Side-chain preferences of a minibinder against CipC

A tryptophan near the N terminus of the fungal protein CipC marks one end of a largely helical site, where alanines and larger nonpolar residues lie among scattered charges. The starting binder is a 70-residue minibinder with three helices. All structures here are computed, and every effect on binding is judged from those models rather than measured.

Target sequence: MGWFSDDSEQADAYNQVTSSPHKAELSHELLAAAASYEAAKKYEDHVAENGQPDSHAKAKELIAAFSGAFIDRIVETKGLDFVDKERAKHQAKTQLDDVSAQDY

Starting binder: QTIQERLADLADRDEAAALREIDRLLEEIERAMAEGGDDDGGDALAILRIKLMAFKQALTEYRRHHGNNQ

Each candidate is made from the best design so far, the incumbent, and compared with it. Edits carry forward only when a candidate replaces the incumbent. Residues belong to the binder unless assigned to the target.

It seems that A8→I/D9→Y/I50→A, placed in the starting design, is strongly unfavorable to predicted binding. The variant cannot be docked with confidence. In the incumbent, A8 and D9 of helix 1 lie by target E61, while I50 of helix 3 rests against target H28, L31, A32 and I71. Alanine would leave much of that patch uncovered, although the helix 1 edits may share the blame.

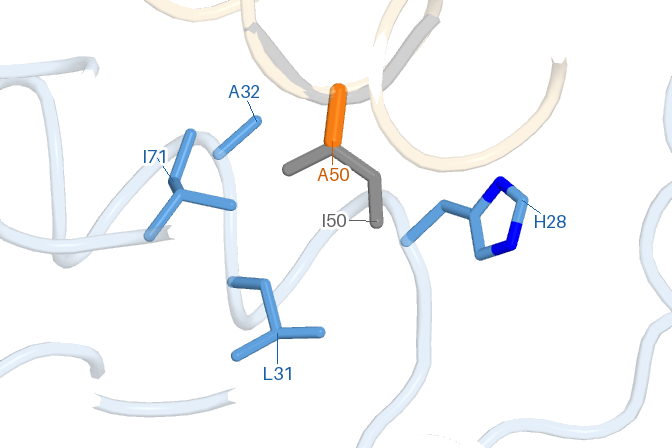
I50→A laid onto the incumbent's pose, with the old side chain gray, the new one orange, and target H28, L31, A32 and I71 blue. Dashes in these pictures mark polar contacts in a single prediction; some don't hold up in repeat predictions, and the text doesn't count them.

Predicted binding by the Q57→E variant resembles that of the incumbent, which stays. In helix 3, glutamine hydrogen-bonds to target Q10 and S36, whereas glutamate only grazes them in a shifted pose. Those bonds appear dispensable in this setting.

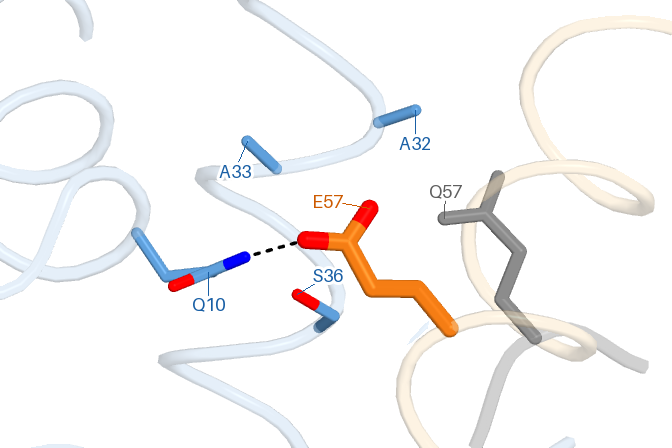
Q57→E beside target Q10, A32, A33 and S36.

A34→Q/K51→L/A58→W is expected to leave the binder holding the target far less tightly, and no reliable pose emerges. A34 in helix 2 has no lasting contact to lose. In helix 3, however, leucine cannot keep the salt bridge from K51 to target D72, and tryptophan may be too bulky where A58 meets target S36. The effects cannot be separated.

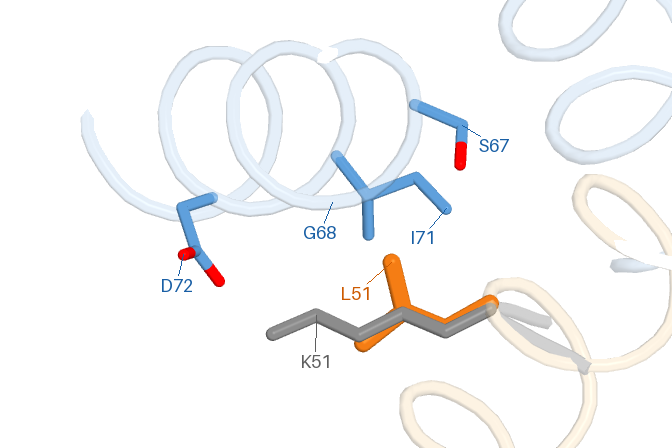
K51→L laid onto the incumbent's pose, with target S67, G68, I71 and D72.

G37→D is neutral for modelled binding and is not kept. Neither residue engages the target steadily from this loop, and a new contact between I50 and target F82 brings no evident benefit.

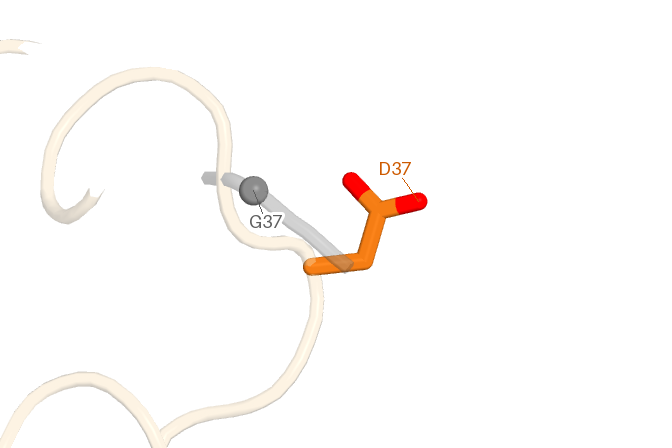
G37→D, with the old binder laid onto the new pose and no target residue near enough to draw.

In the models, G42→A/A58→L/H65→R seems favorable to binding, and this candidate becomes the incumbent. All three edits lie in helix 3. Where A58 meets only target S36, leucine also reaches target W3, A39 and I63. A42 makes no steady contact, and R65 stays against target W3 while losing the histidine's hydrogen bond to that residue's backbone. Better filling of a nonpolar hollow by L58 is a plausible cause, though no candidate isolates it.

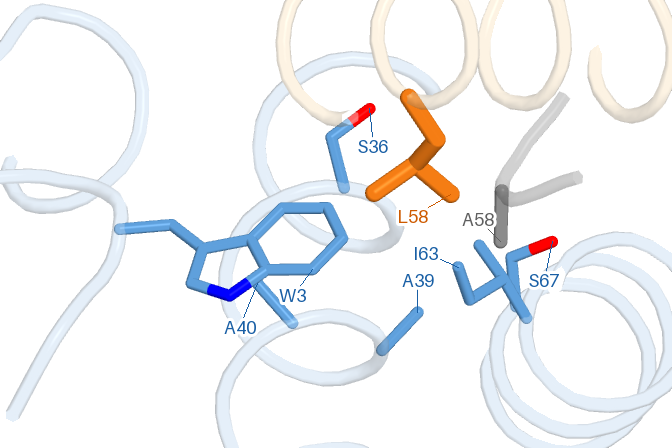
A58→L among target W3, S36, A39, A40, I63 and S67.

Computed binding by the A8→V variant surpasses that of the incumbent, so the edit is carried forward. Valine keeps the helix 1 contacts with target K60 and E61 and adds target A57. The pose also shifts, taking E5 and D9 away from target E61, so the gain may reflect both fuller packing and less repulsion between acidic groups.

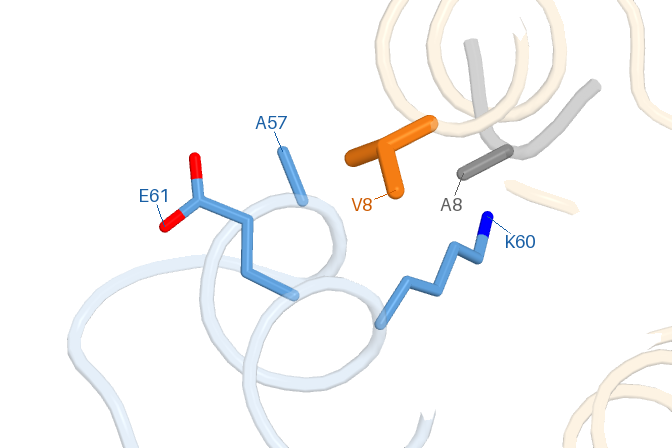
A8→V beside target A57, K60 and E61.

N68→E probably leaves predicted binding just as tight, and the incumbent stands. This position in the C-terminal tail has no stable partner on the target with either side chain.

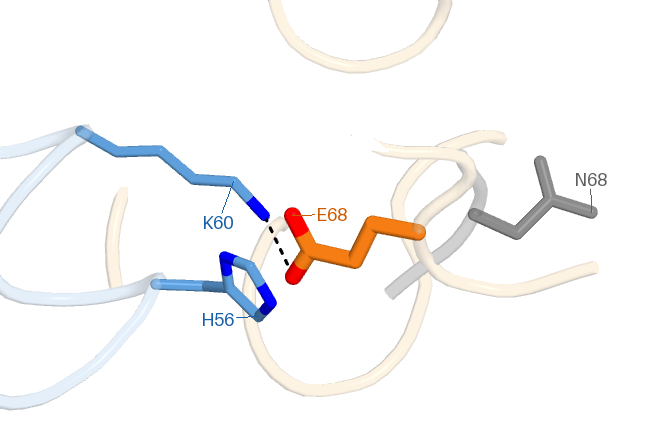
N68→E with target H56 and K60.

G36→T/G37→D/Q57→E is predicted to be neutral and is set aside. The loop glycines only brush target R87, and after the edits T36 merely brushes target K89. E57 here preserves the hydrogen bonds to target Q10 and S36, consistent with amide and carboxylate both serving as acceptors.

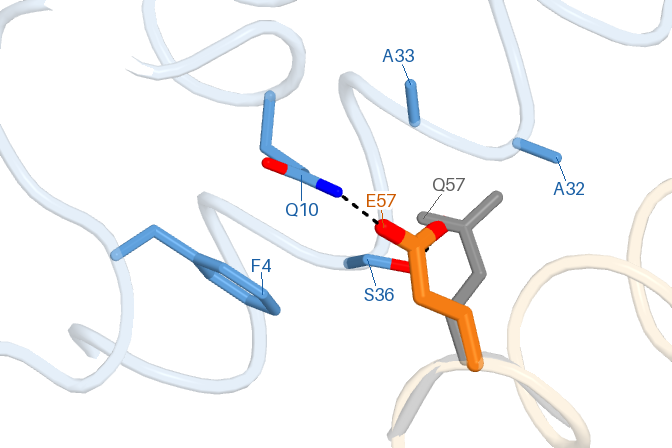
Q57→E with target F4, Q10, A32, A33 and S36.

Placed in the incumbent, Q4→E/L58→I/R65→H appears highly unfavorable to computed binding. The pose moves, and position 4 in helix 1 loses target A64 and Y104. Isoleucine retains target S36 and I63 but gives up target W3, A39 and A40, perhaps because it branches closer to the backbone than leucine. H65 regains its hydrogen bond to the backbone of target W3, which evidently does not compensate.

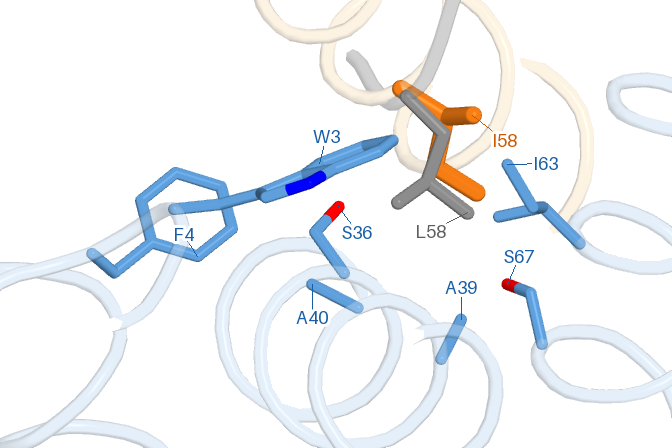
L58→I among target W3, F4, S36, A39, A40, I63 and S67.

Modelled binding by the T2→K variant trails that of the incumbent. In the N-terminal loop, threonine lies against target D103, while lysine makes only a backbone-to-backbone hydrogen bond with it. The opposite charges form no salt bridge, and the lost packing may account for the decline.

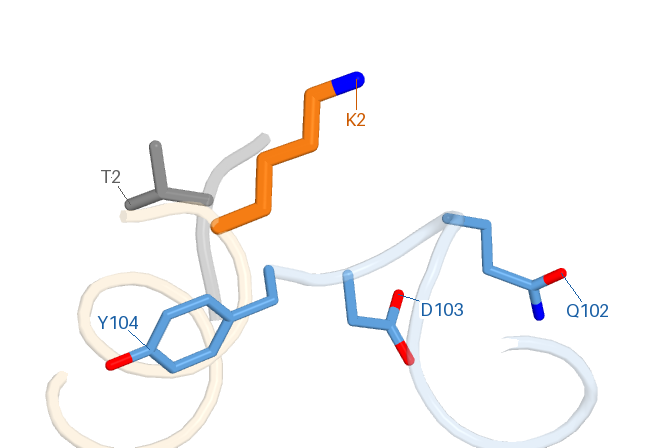
T2→K beside target Q102, D103 and Y104.

A11→Q/A46→Q/I50→S is expected to loosen binding greatly, and the models settle on no dependable pose. In the incumbent, A11 of helix 1 has a backbone hydrogen bond with target K60, and A46 of helix 3 skims target H28. Small, polar serine seems poorly suited to replace I50 against target L31, I71 and F82, but either glutamine could also contribute.

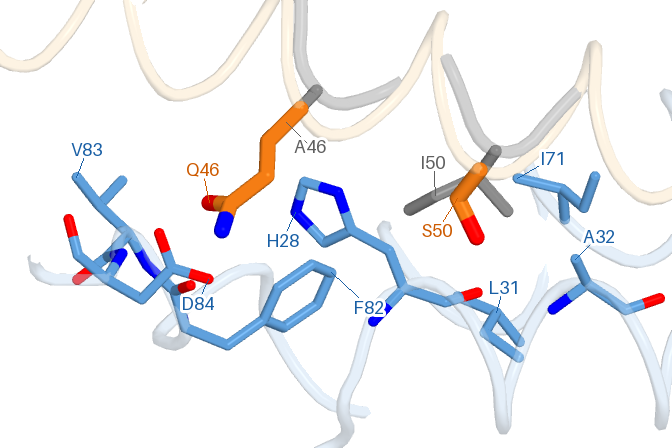
I50→S and A46→Q laid onto the incumbent's pose, near target H28, L31, A32, I71 and F82.

L59→F is unfavorable for predicted binding. Both side chains touch target K60 from helix 3, but with phenylalanine the pose shifts: I50 loses target F82, L58 loses target A40, and A54 loses its backbone hydrogen bond with target S36. The larger ring apparently unsettles the seating of the helix.

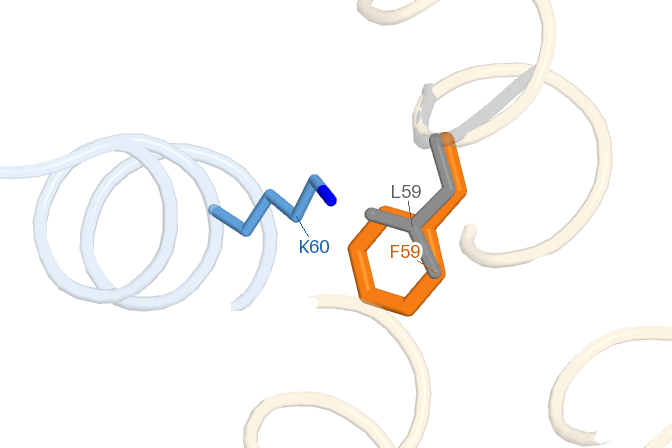
L59→F against target K60.

It seems that D43→R/Q57→E/E61→M favors computed binding, and all three helix 3 edits enter the incumbent. R43 hydrogen-bonds to the backbone of target L80, a residue that aspartate simply touches. Methionine replaces a charged group against target W3 and F4, which should suit their aromatic rings. E57 keeps its hydrogen bonds and also meets target F4, while L48 gains target V99. Since Q57→E is neutral in earlier candidates, the other edits, or the combination, more likely explain the gain.

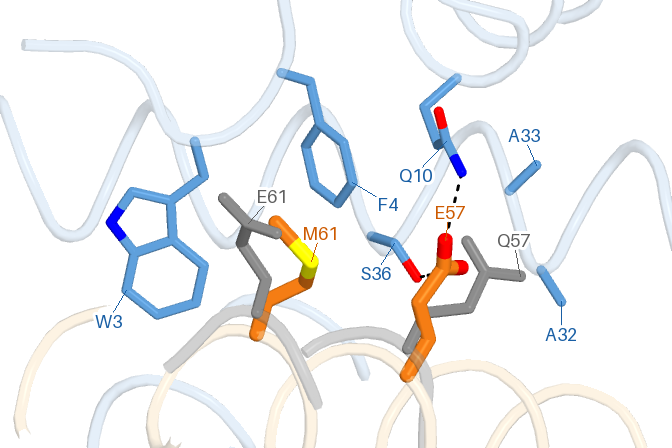
Q57→E and E61→M with target W3, F4, Q10, A32, A33 and S36.

Predicted binding by the M33→I variant is much like that of the incumbent, which remains. From helix 2, methionine reaches target H28 and R87, whereas isoleucine hardly reaches even the histidine. These contacts seem to contribute little.

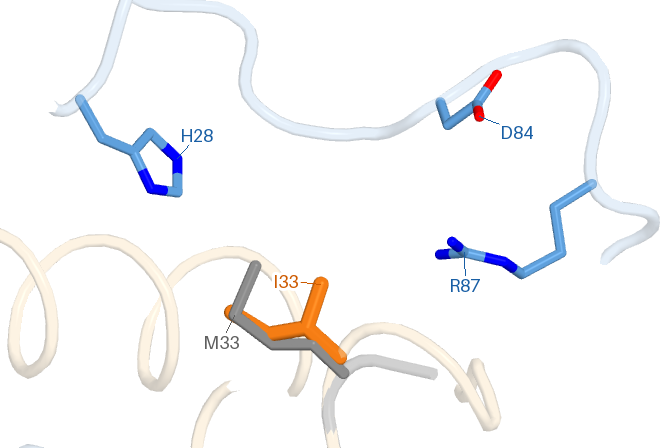
M33→I near target H28, D84 and R87.

R49→K/I50→V/F55→M probably leaves the binder less tightly bound, according to the models. Along helix 3, lysine keeps the hydrogen bond to target H28 but lacks the salt bridges that arginine's broad guanidinium group makes with target E29 and D84. The shorter valine loses target F82, and methionine scarcely meets target A64, where phenylalanine sits. Q4 and L48 also lose contacts, so the cost may be distributed.

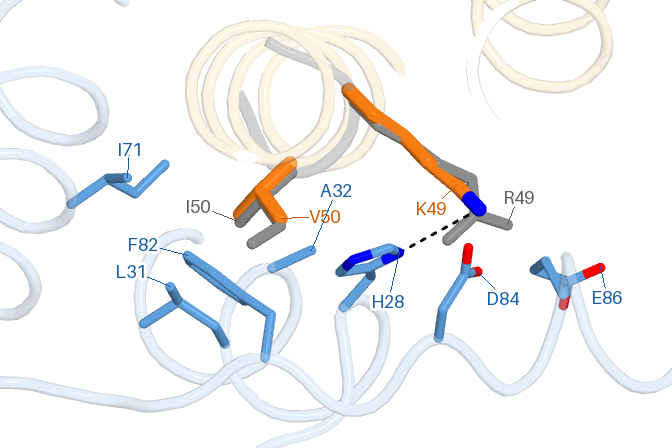
I50→V and R49→K with target H28, L31, A32, I71, F82 and D84.

L25→V is unfavorable for modelled binding. Leucine in helix 2 only grazes target V99, so the loss of that contact explains little. The effect may be indirect: the pose shifts, and although H66 gains target H56, Q4 leaves target A64 and Y104 and L48 leaves target V99.

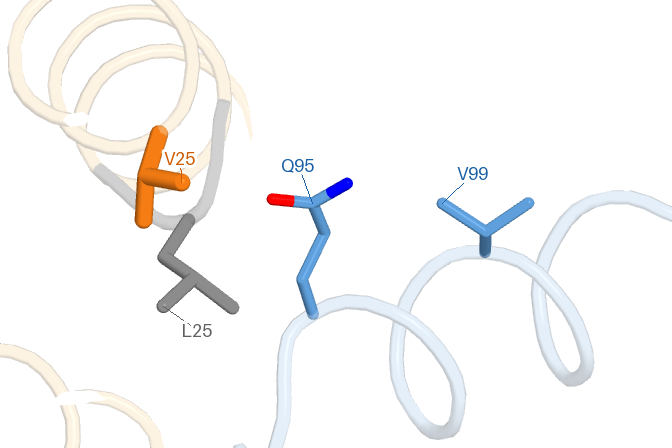
L25→V near target Q95 and V99.

R49→L/I50→L/R65→K appears detrimental to predicted binding. L49 still touches target H28 but can form neither the hydrogen bond nor the salt bridges of arginine, and L50 loses target A32. K65 stays on target W3 without the bonds that R65 now makes to target E44 and the backbone of target M1 and G2. Lost polar pairing and altered shape may both matter.

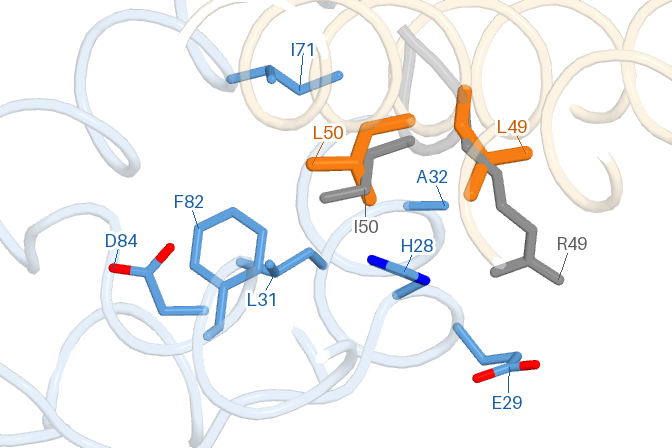
I50→L and R49→L with target H28, E29, L31, A32, I71, F82 and D84.

Computed binding by the A11→K variant falls short of the incumbent's. The backbone hydrogen bond with target K60 survives, but the pose shifts. R13 and F55 gain contact with that lysine while V8 loses it, and Q4 parts from target A64 and Y104. A long, positive side chain near target K60 may displace helix 1.

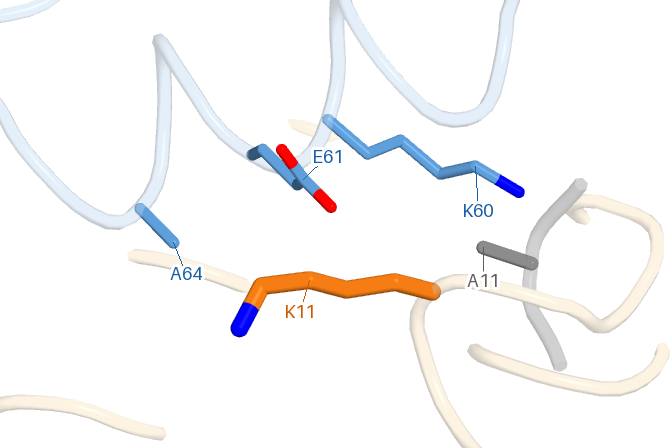
A11→K, with the old binder laid onto the new pose, beside target K60, E61 and A64.

The best design overall carries A8→V/G42→A/D43→R/Q57→E/A58→L/E61→M/H65→R. It is predicted to bind far better than the start, with a confidently modelled interface.

Final binder: QTIQERLVDLADRDEAAALREIDRLLEEIERAMAEGGDDDGARALAILRIKLMAFKELLTMYRRRHGNNQ

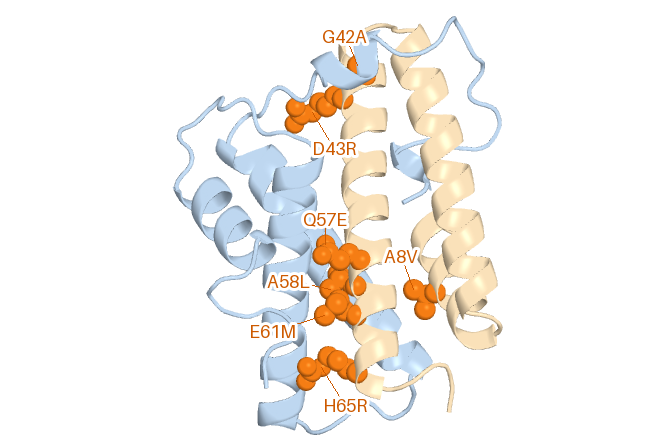
The final complex, with the target pale blue, the binder pale orange and side chains that differ from the start as orange spheres.

The predictions favor an interface carried by helix 3, with nonpolar side chains of well-matched shape: isoleucine at 50 against target L31, A32, I71 and F82, leucine at 58 between target W3 and I63, and methionine at 61 on target W3 and F4. Y62, never edited, also lies against that tryptophan. Basic residues border this strip, R49 pairing with target E29 and D84, K51 with target D72 and R65 with target E44, while R43 bonds to the target backbone. Position 57 accepts glutamine or glutamate, and helix 1 benefits from valine at 8.

Single edits argue against lysine at 2 or 11, valine at 25 and phenylalanine at 59, while acidic residues at loop positions 37 and 68 make little difference. With less certainty, because the evidence comes from combined edits, the predictions also disfavor replacing I50, placing tryptophan or isoleucine at 58, and giving up the salt bridges at 49, 51 and 65.